# Swapping residues in an antibody Fv against an AsnC/Lrp domain

The target is an AsnC/Lrp ligand binding domain-containing transcription regulator from Actinomycetes.

Target sequence: MVDPAAVGLGFEVLVNVTMEREDSATIGEFETALAAVREVRHAERLFGDPDYLLRVVTADLAGYAVLRDEKLATLPGVQRMTSTIVMKRIVEDRPLPVGPVHGTVRARPRRRQP

Starting Fv, numbered sequentially along each chain: VH: DVQLQESGPGLVKPSQSLSLTCSVTGYSITSDGSWNWIRQFPGNKLEWMGYITYLGYAYYNPSLKNRVSITRDTSKNQFFLKLNSVTAEDTARYYCTRMTSPEDYWGQGTLVTVSA VL: DIVMTQSQKFMSTSVGDRVSITCKASQNVDFNVAWYQQKPGQSPKLLIYSAAFRATGVPDRFTGSGSGTDFTLTINNMKSEDLADYFCQQYFVRHRTFGAGTKLELK

Predicted complex (target, then binder):
Amino acid sequence: MVDPAAVGLGFEVLVNVTMEREDSATIGEFETALAAVREVRHAERLFGDPDYLLRVVTADLAGYAVLRDEKLATLPGVQRMTSTIVMKRIVEDRPLPVGPVHGTVRARPRRRQP
Amino acid sequence: DVQLQESGPGLVKPSQSLSLTCSVTGYSITSDGSWNWIRQFPGNKLEWMGYITYLGYAYYNPSLKNRVSITRDTSKNQFFLKLNSVTAEDTARYYCTRMTSPEDYWGQGTLVTVSA
Amino acid sequence: DIVMTQSQKFMSTSVGDRVSITCKASQNVDFNVAWYQQKPGQSPKLLIYSAAFRATGVPDRFTGSGSGTDFTLTINNMKSEDLADYFCQQYFVRHRTFGAGTKLELK
Repeated sequence: MVDPAAVGLGFEVLVNVTMEREDSATIGEFETALAAVREVRHAERLFGDPDYLLRVVTADLAGYAVLRDEKLATLPGVQRMTSTIVMKRIVEDRPLPVGPVHGTVRARPRRRQP
Repeated sequence: DVQLQESGPGLVKPSQSLSLTCSVTGYSITSDGSWNWIRQFPGNKLEWMGYITYLGYAYYNPSLKNRVSITRDTSKNQFFLKLNSVTAEDTARYYCTRMTSPEDYWGQGTLVTVSA
Repeated sequence: DIVMTQSQKFMSTSVGDRVSITCKASQNVDFNVAWYQQKPGQSPKLLIYSAAFRATGVPDRFTGSGSGTDFTLTINNMKSEDLADYFCQQYFVRHRTFGAGTKLELK
């Protein structure tokens, strides 16, 4: 896994997405278009509010502002987006905690990522 | 250089439809951003009418959605405004614009008068 | 609809002054506010996006600030070419809305 900061992509933003509608056609269009946005590192559909949580990486805040305006806010079905800047990552991708009662449960190794 | 240019009739009769074309040169309407129609009324008030995204999805001002449609022809690098059932209150200067950052682009605007 | 209110329709100023134009949103719009300049007989032109970032080619004397509901465009060292109408605009939601505008005039 390449560290985003090591390649000049150390600015990380959590993006809360609220959708106009949650019918299956709208969701499908949004998710298909979202998958093409390379700066999106992670995207999760949530039950509740917000509808989606994205993790986005860019070079800096100005780069994020442009990405948001040009590529994210224009995605189909988006009603609004709010942005929260990640100041520090405390824990990331830790192996699963397994104990004696769960000795048959194996922790998955870290995945090689494209 | 990126240029946007509005074209269409400057006079429309009440109850008819207003149709405008935005011709874009120097930038593809499929690259990124949003391609908007904005109108400016006498007295300077600006109103967003809607846009079509670089992906081809159109969205409209709710107060106009029953009357407005925005479409595009990517082979000609053009997008279009149609406003149905016009009245004198639709008299305005109509702009097409790429309202994106860090650099926006606007047409010169075209005056459309709705009059009997 | 999100209403953008520019409480001053006109502002008298002099060359060299600092001018601050305010804009208040009827609800939280985060930092998704743009400022536009429109000179007589011209189309609007983007000055500020995301509340604080200058658009391409905009001089350093233009600065934007604010978030949430209260936004300010500041012109430092006012020049005669800055006489124009100034509009704030929110794009927090797809239905973009503009303030009514503030006209800068020489004193």

All structures here are modeled, so every effect on binding is a prediction, not a measurement.

## 1. Heavy Thr100, light Asp30

Heavy Thr100 to Ser comes with light Asp30 to Val. The threonine packs against and hydrogen-bonds to target Glu70, while the aspartate grazes target Met81, Thr82 and Ser83. The pair is flagged for a predicted affinity loss, so the start remains the incumbent.

Serine only brushes Glu70 and valine finds no steady partner, though heavy Tyr54 settles against target Thr74. Giving up polar contact without replacing it may be the cost.

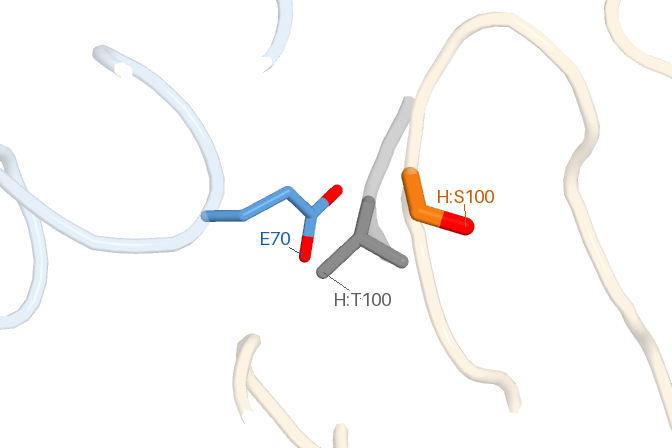
Heavy Thr100 to Ser beside target Glu70, with the old side chain gray, the new one orange and target residues blue. Only one of the repeated predictions is pictured each time, with dashes for its possible hydrogen bonds; the text goes by what most predictions agree on, which may be fewer bonds.

## 2. Heavy Tyr51 and Tyr54

The swaps are heavy Tyr51 to Trp and Tyr54 to Ile. Tyr51 skims target Ala73, and Tyr54 skims target Glu70, Lys71 and Thr74. The prediction is a much worse binder.

No reliable complex emerges, and such faint original contacts do not explain why.

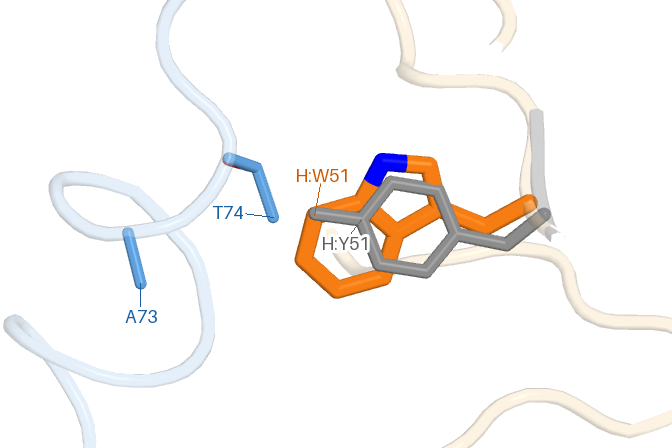
Heavy Tyr51 to Trp near target Ala73 and Thr74.

## 3. Heavy Thr53, light Tyr49

Heavy Thr53 to Tyr changes a residue resting on target Thr74, and light Tyr49 to Ile changes a framework ring covering target Ala65 and Val66. This variant is predicted to bind far worse.

Its placement is uncertain. Crowding at heavy 53 or lost helix coverage at light 49 could be responsible.

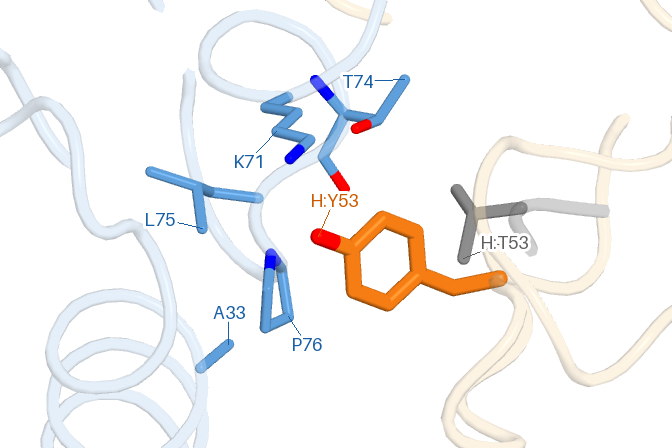
Heavy Thr53 to Tyr with target Ala33, Lys71, Thr74, Leu75 and Pro76.

## 4. Heavy Gly33, light Phe31

Heavy Gly33 to Tyr accompanies light Phe31 to Gly. The glycine lightly touches target Glu70 and Thr74, and the phenylalanine leans on target Ser83. Introduced into the incumbent, they produce a large predicted loss in binding.

The model cannot place this Fv with confidence. Glycine may leave room that a ring cannot fit, while removing Phe31 sacrifices packing.

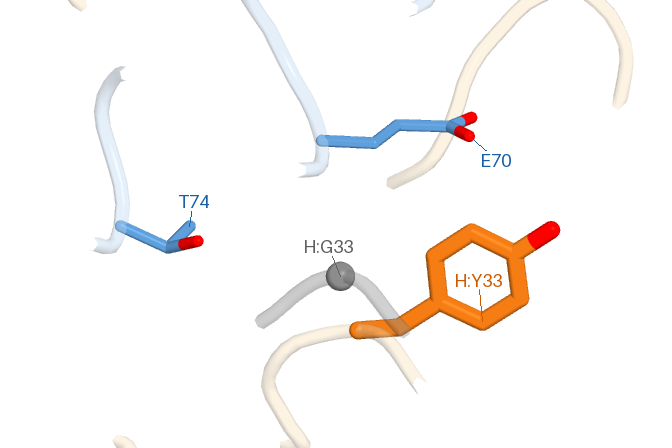
Heavy Gly33 to Tyr near target Glu70 and Thr74.

## 5. Heavy Tyr59, light Tyr49 and Phe92

This variant combines heavy Tyr59 to Trp, light Tyr49 to Asp and light Phe92 to Tyr. On the target, Tyr59 hydrogen-bonds to the Gly77 backbone, Tyr49 covers Ala65 and Val66, and Phe92 lies against Arg80 and Thr82. The flag is for a large predicted affinity loss.

No dependable arrangement results. Tryptophan lacks tyrosine's hydroxyl, and aspartate likely suits a nonpolar patch poorly.

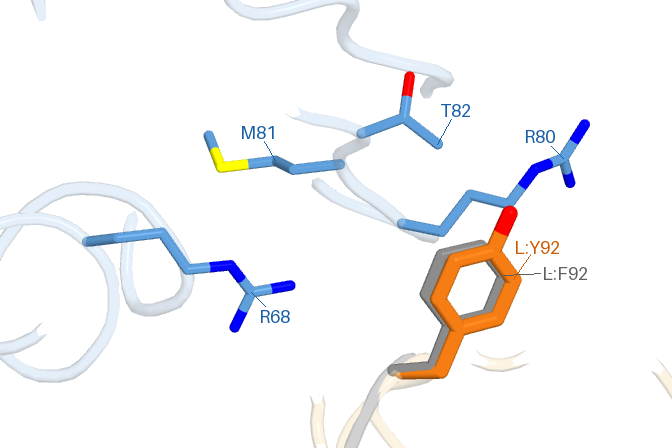
Light Phe92 to Tyr, overlaid on the earlier design's pose, with target Arg68, Arg80, Met81 and Thr82.

## 6. Heavy Gly33, Ser101 and Pro102

The heavy chain takes Gly33 to Arg, Ser101 to Asp and Pro102 to Ala. Gly33 grazes target Glu70 and Thr74, Ser101 hydrogen-bonds to target Asp69, and Pro102 rests on target Val66. The expected result is a far weaker binder.

The docking is unresolved. Plausibly, Asp101 repels Asp69, arginine crowds position 33, or losing proline loosens the loop.

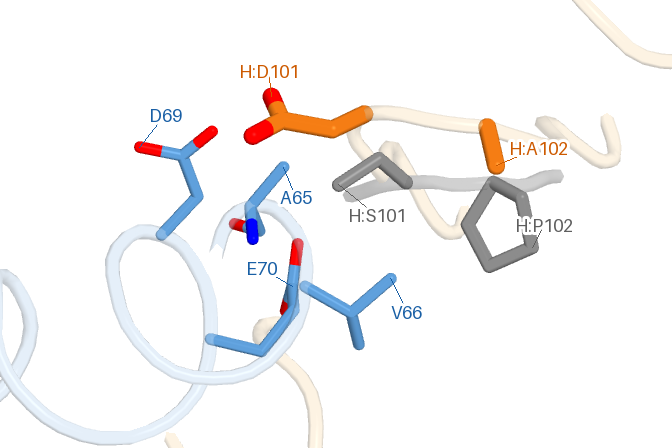
Heavy Ser101 to Asp and Pro102 to Ala with target Ala65, Val66, Asp69 and Glu70.

## 7. Heavy Glu103, light Asp30

Heavy Glu103 to Asp and light Asp30 to Glu both preserve charge. Glu103 has no steady partner, and Asp30 grazes the target strand from Met81 to Ser83. The variant is predicted to bind better and becomes the incumbent.

Asp103 stays out of contact, but Glu30 packs on target Thr82 and hydrogen-bonds to the Ser83 backbone, so its extra reach may help. Light Arg96 gains a salt bridge to target Asp69, and the light Phe92 backbone bonds to target Arg68. In exchange, heavy Ser101 and light Tyr91 lose their bonds to Asp69, and light Tyr49 leaves target Val66.

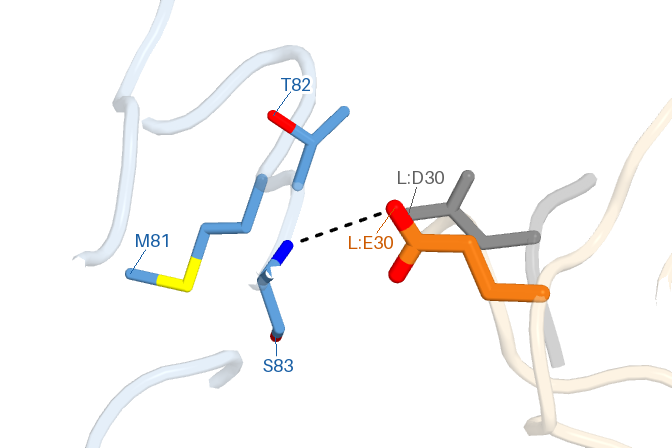
Light Asp30 to Glu beside target Met81, Thr82 and Ser83.

## 8. Heavy Asp32 and Tyr54

Heavy Asp32 to Ser removes a negative charge near target Glu70, and heavy Tyr54 to Asn replaces the ring skimming target Glu70, Lys71 and Thr74. In the incumbent, they produce a predicted loss in binding.

Ser32 just brushes Glu70, and Asn54 brushes only Thr74. Heavy Ser101 regains its bond to target Asp69, but light Arg96 loses its salt bridge there. Any relief from repulsion seems outweighed.

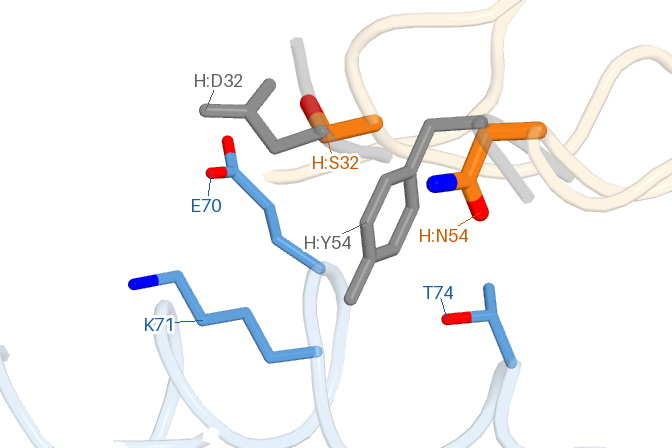
Heavy Asp32 to Ser and Tyr54 to Asn with target Glu70, Lys71 and Thr74.

## 9. Heavy Thr53, Tyr54 and Tyr57

Heavy Thr53 to Ile, Tyr54 to Phe and Tyr57 to Phe each remove a hydroxyl. Thr53 rests on target Thr74, Tyr54 grazes the same helix, and Tyr57 packs against target Glu29 and Pro76. The trio is flagged for a steep drop in predicted affinity.

No trustworthy complex forms. This loop may need some polarity, though the old contacts do not establish that.

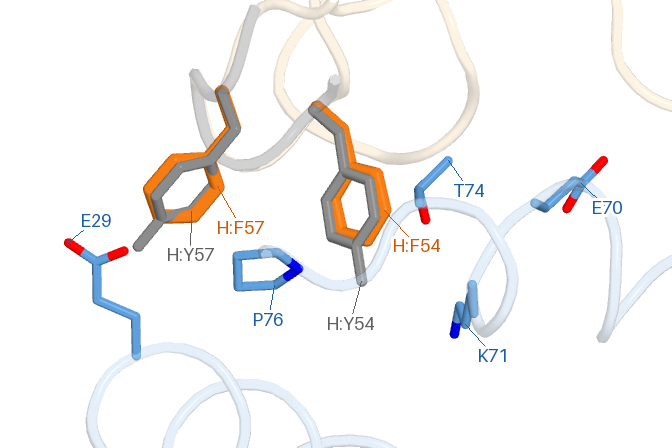
Heavy Tyr57 to Phe and Tyr54 to Phe, overlaid on the earlier design's pose, with target Glu29, Glu70, Lys71, Thr74 and Pro76.

## 10. Heavy Tyr57, light Asn32

Heavy Tyr57 to Arg is paired with light Asn32 to Asp. The tyrosine lies on target Glu29 and Pro76, and the asparagine hydrogen-bonds to target Arg68. The computed result is a much poorer binder.

Both new charges look complementary on paper, yet the Fv finds no convincing position. Losing the ring against Pro76 may matter, as may adding an acid near target Asp69.

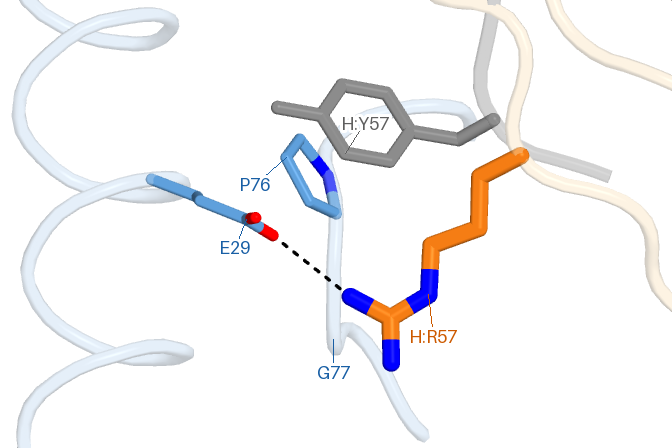
Heavy Tyr57 to Arg with target Glu29, Pro76 and Gly77.

## 11. Heavy Thr53, light Phe53

Here heavy Thr53 to His meets light Phe53 to Tyr. The threonine contacts target Thr74, and the phenylalanine covers target Leu61 and Ala62. The variant is expected to bind far more weakly.

Its position is unsettled. Heavy 53 may again lack room, or the added hydroxyl may sit badly on a nonpolar patch.

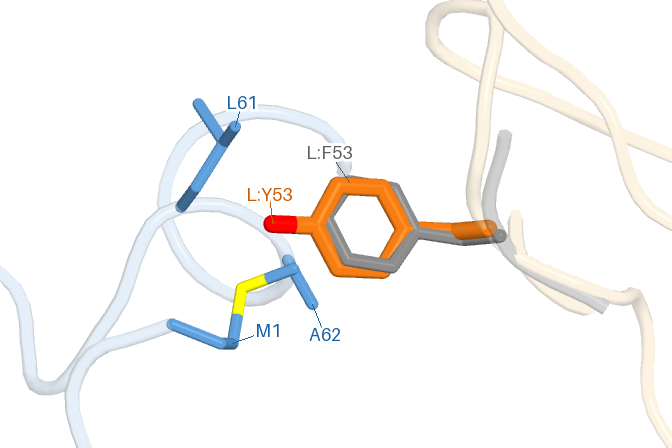
Light Phe53 to Tyr with target Met1, Leu61 and Ala62.

## 12. Heavy Tyr54, light Glu30

Heavy Tyr54 to Lys joins light Glu30 to Tyr. Tyr54 skims target Glu70, Lys71 and Thr74, while Glu30 holds target Thr82 and the Ser83 backbone. Added to the incumbent, they bring a large predicted loss in binding.

There is no reliable structure to inspect. Tyrosine likely cannot reproduce glutamate's backbone bond, and the new lysine could repel Lys71.

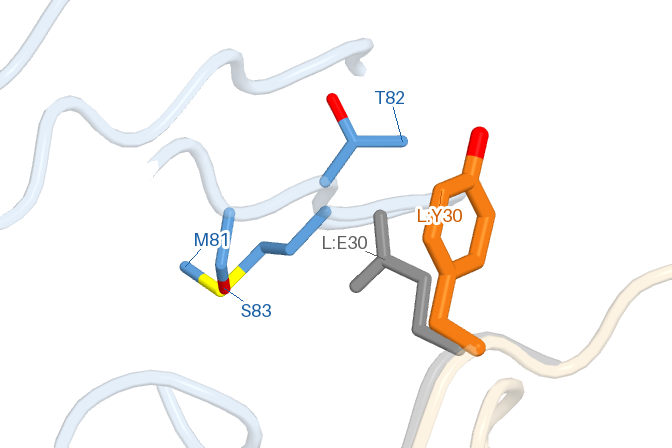
Light Glu30 to Tyr, overlaid on the earlier design's pose, with target Met81, Thr82 and Ser83.

## 13. Heavy Asp104, light Ala52

Heavy Asp104 to Thr and light Ala52 to Leu alter residues with no steady target contact. The flag is for a predicted affinity gain, and this variant becomes the incumbent.

Thr104 still has no partner, and Leu52 just reaches target Leu61. Heavy Ser101 recovers its bond to target Asp69, while light Phe92 slips off target Arg80. Less negative charge near an acidic helix could help, but the contacts explain little.

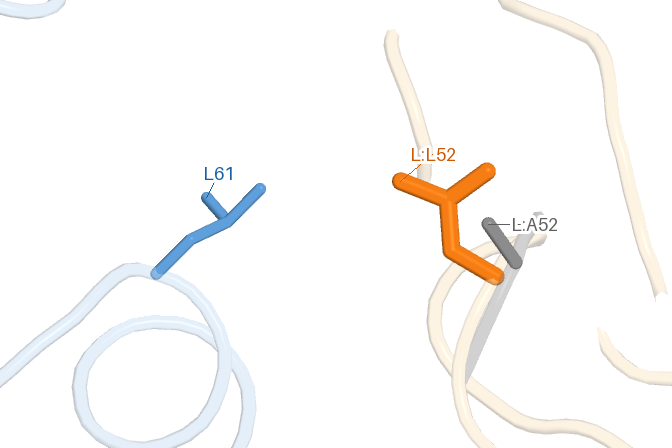
Light Ala52 to Leu near target Leu61.

## 14. Heavy Ser101, light Leu52

Heavy Ser101 to Ala removes the hydroxyl bonded to target Asp69, and light Leu52 to Phe enlarges the residue grazing target Leu61. The prediction is a worse binder.

Phe52 packs on Leu61 and light Phe92 returns to target Arg80, but Ala101 only brushes target Val66, Asp69 and Glu70. The extra packing apparently does not repay the lost hydrogen bond.

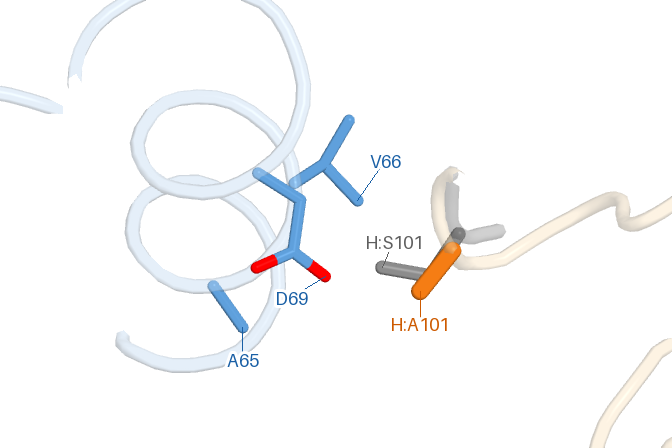
Heavy Ser101 to Ala with target Ala65, Val66 and Asp69.

## 15. Light Phe92 and Arg94

The light chain takes Phe92 to Tyr and Arg94 to His. Phe92 packs on target Thr82 and bonds through its backbone to target Arg68. Arg94 forms a salt bridge with target Glu20 and bonds to the backbone of target Ala73, Leu75 and Val78. This variant is predicted to bind worse.

Tyr92 keeps the backbone bond and trades Thr82 for target Arg80. His94 retains only the Val78 bond, likely because it is shorter and mostly uncharged.

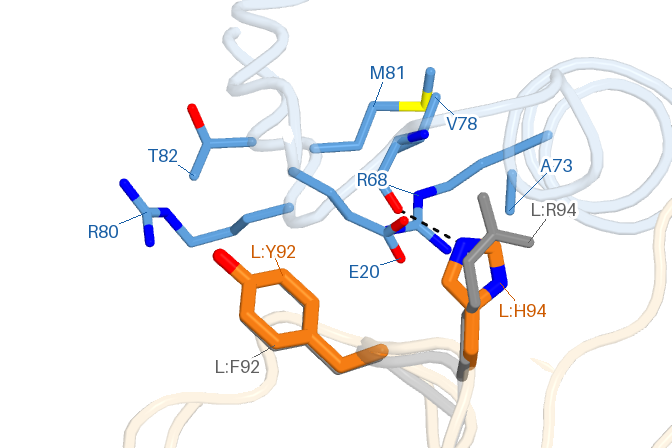
Light Arg94 to His and Phe92 to Tyr with target Glu20, Arg68, Ala73, Val78, Arg80, Met81 and Thr82.

## 16. Heavy Ser34, Tyr54 and Met99

The heavy swaps are Ser34 to Leu, Tyr54 to His and Met99 to Arg. Ser34 and Tyr54 both graze target Thr74, and Met99 has no steady partner. Introduced into the incumbent, they produce a predicted loss in binding.

Leu34 and His54 pack on Thr74, Arg99 forms a salt bridge with target Asp69, and heavy Thr100 and Ser101 add contacts. However, heavy Arg98 loses its salt bridge to target Glu70, heavy Pro102 leaves target Val66, and heavy Thr53 leaves Thr74. The new contacts may displace more valuable ones.

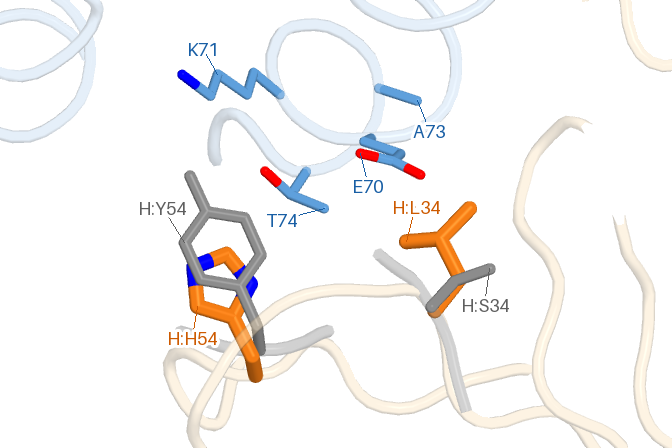
Heavy Tyr54 to His and Ser34 to Leu with target Glu70, Lys71, Ala73 and Thr74.

## 17. Heavy Ser34 and Thr100, light His95

Heavy Ser34 to Leu comes with heavy Thr100 to Gly and light His95 to Pro. Ser34 grazes target Thr74, Thr100 packs on target Glu70, and His95 has no steady contact. The set is flagged for a predicted affinity gain and becomes the incumbent.

Leu34 takes over Thr74 from heavy Thr53, and Pro95 stays out of contact. Gly100 only brushes Glu70, but heavy Ser101 now bonds to that residue through its backbone and packs on target Asp69. Light Tyr49 regains target Val66, while light Phe92 and Arg94 lose their bonds to target Arg68 and Ala73, respectively. Glycine may let the loop settle closer, though no swap is isolated.

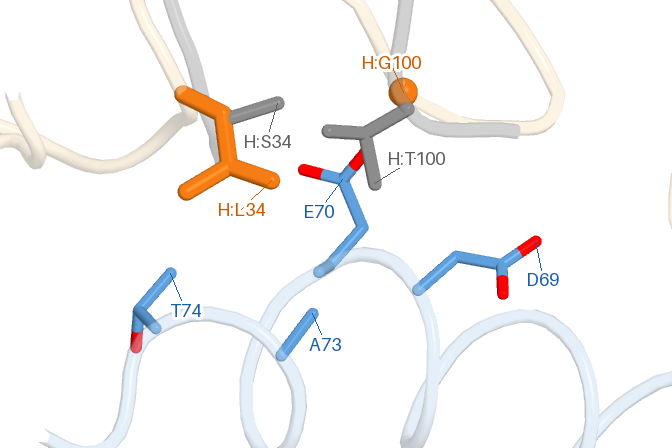
Heavy Ser34 to Leu and Thr100 to Gly with target Asp69, Glu70, Ala73 and Thr74.

## The resulting design

Variant 17 is the overall best, with a confidently modeled interface and far better predicted binding than the start. It carries heavy Leu34, Gly100, Asp103 and Thr104, and light Glu30, Leu52 and Pro95.

Final sequence: VH: DVQLQESGPGLVKPSQSLSLTCSVTGYSITSDGLWNWIRQFPGNKLEWMGYITYLGYAYYNPSLKNRVSITRDTSKNQFFLKLNSVTAEDTARYYCTRMGSPDTYWGQGTLVTVSA VL: DIVMTQSQKFMSTSVGDRVSITCKASQNVEFNVAWYQQKPGQSPKLLIYSALFRATGVPDRFTGSGSGTDFTLTINNMKSEDLADYFCQQYFVRPRTFGAGTKLELK

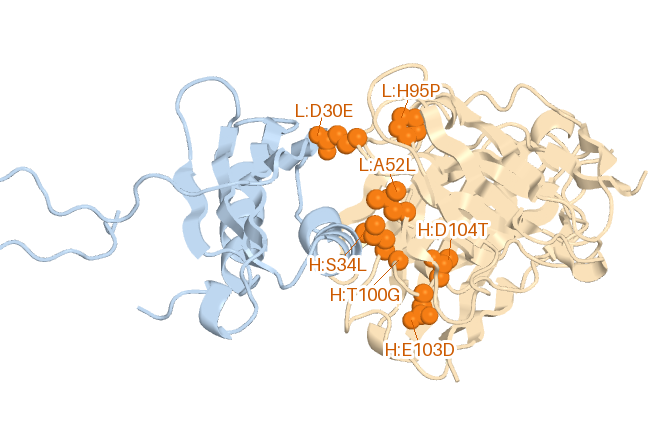
The whole final complex, with the target pale blue, the binder pale orange and side chains that differ from the start as orange spheres.

## What the target wants

Because swaps always come in groups, these preferences are inferences. The predictions favor positive charge and hydrogen-bond donors at the target's acids: heavy Arg98 at Glu70, light Arg94 at Glu20, and heavy Ser101 with light Ser50 and Tyr91 at Asp69.

They favor rings and nonpolar side chains for packing. Light Phe53, Phe31 and Tyr49 cover the target helix from Leu61 to Val66, helped by heavy Pro102. Heavy Leu34 and Tyr54 meet target Thr74, heavy Tyr57 meets target Pro76, and light Phe92 meets target Arg80 and Thr82. Polar groups with enough reach suit the exposed target backbone, as with light Glu30 at Ser83 and heavy Tyr59 at Gly77.

The predictions argue against bulk at heavy 33 and 53, an acid at heavy 101, and replacing light Tyr49 or heavy Tyr54 and Tyr57. They also caution against adding a salt bridge or packing contact at the expense of an established one.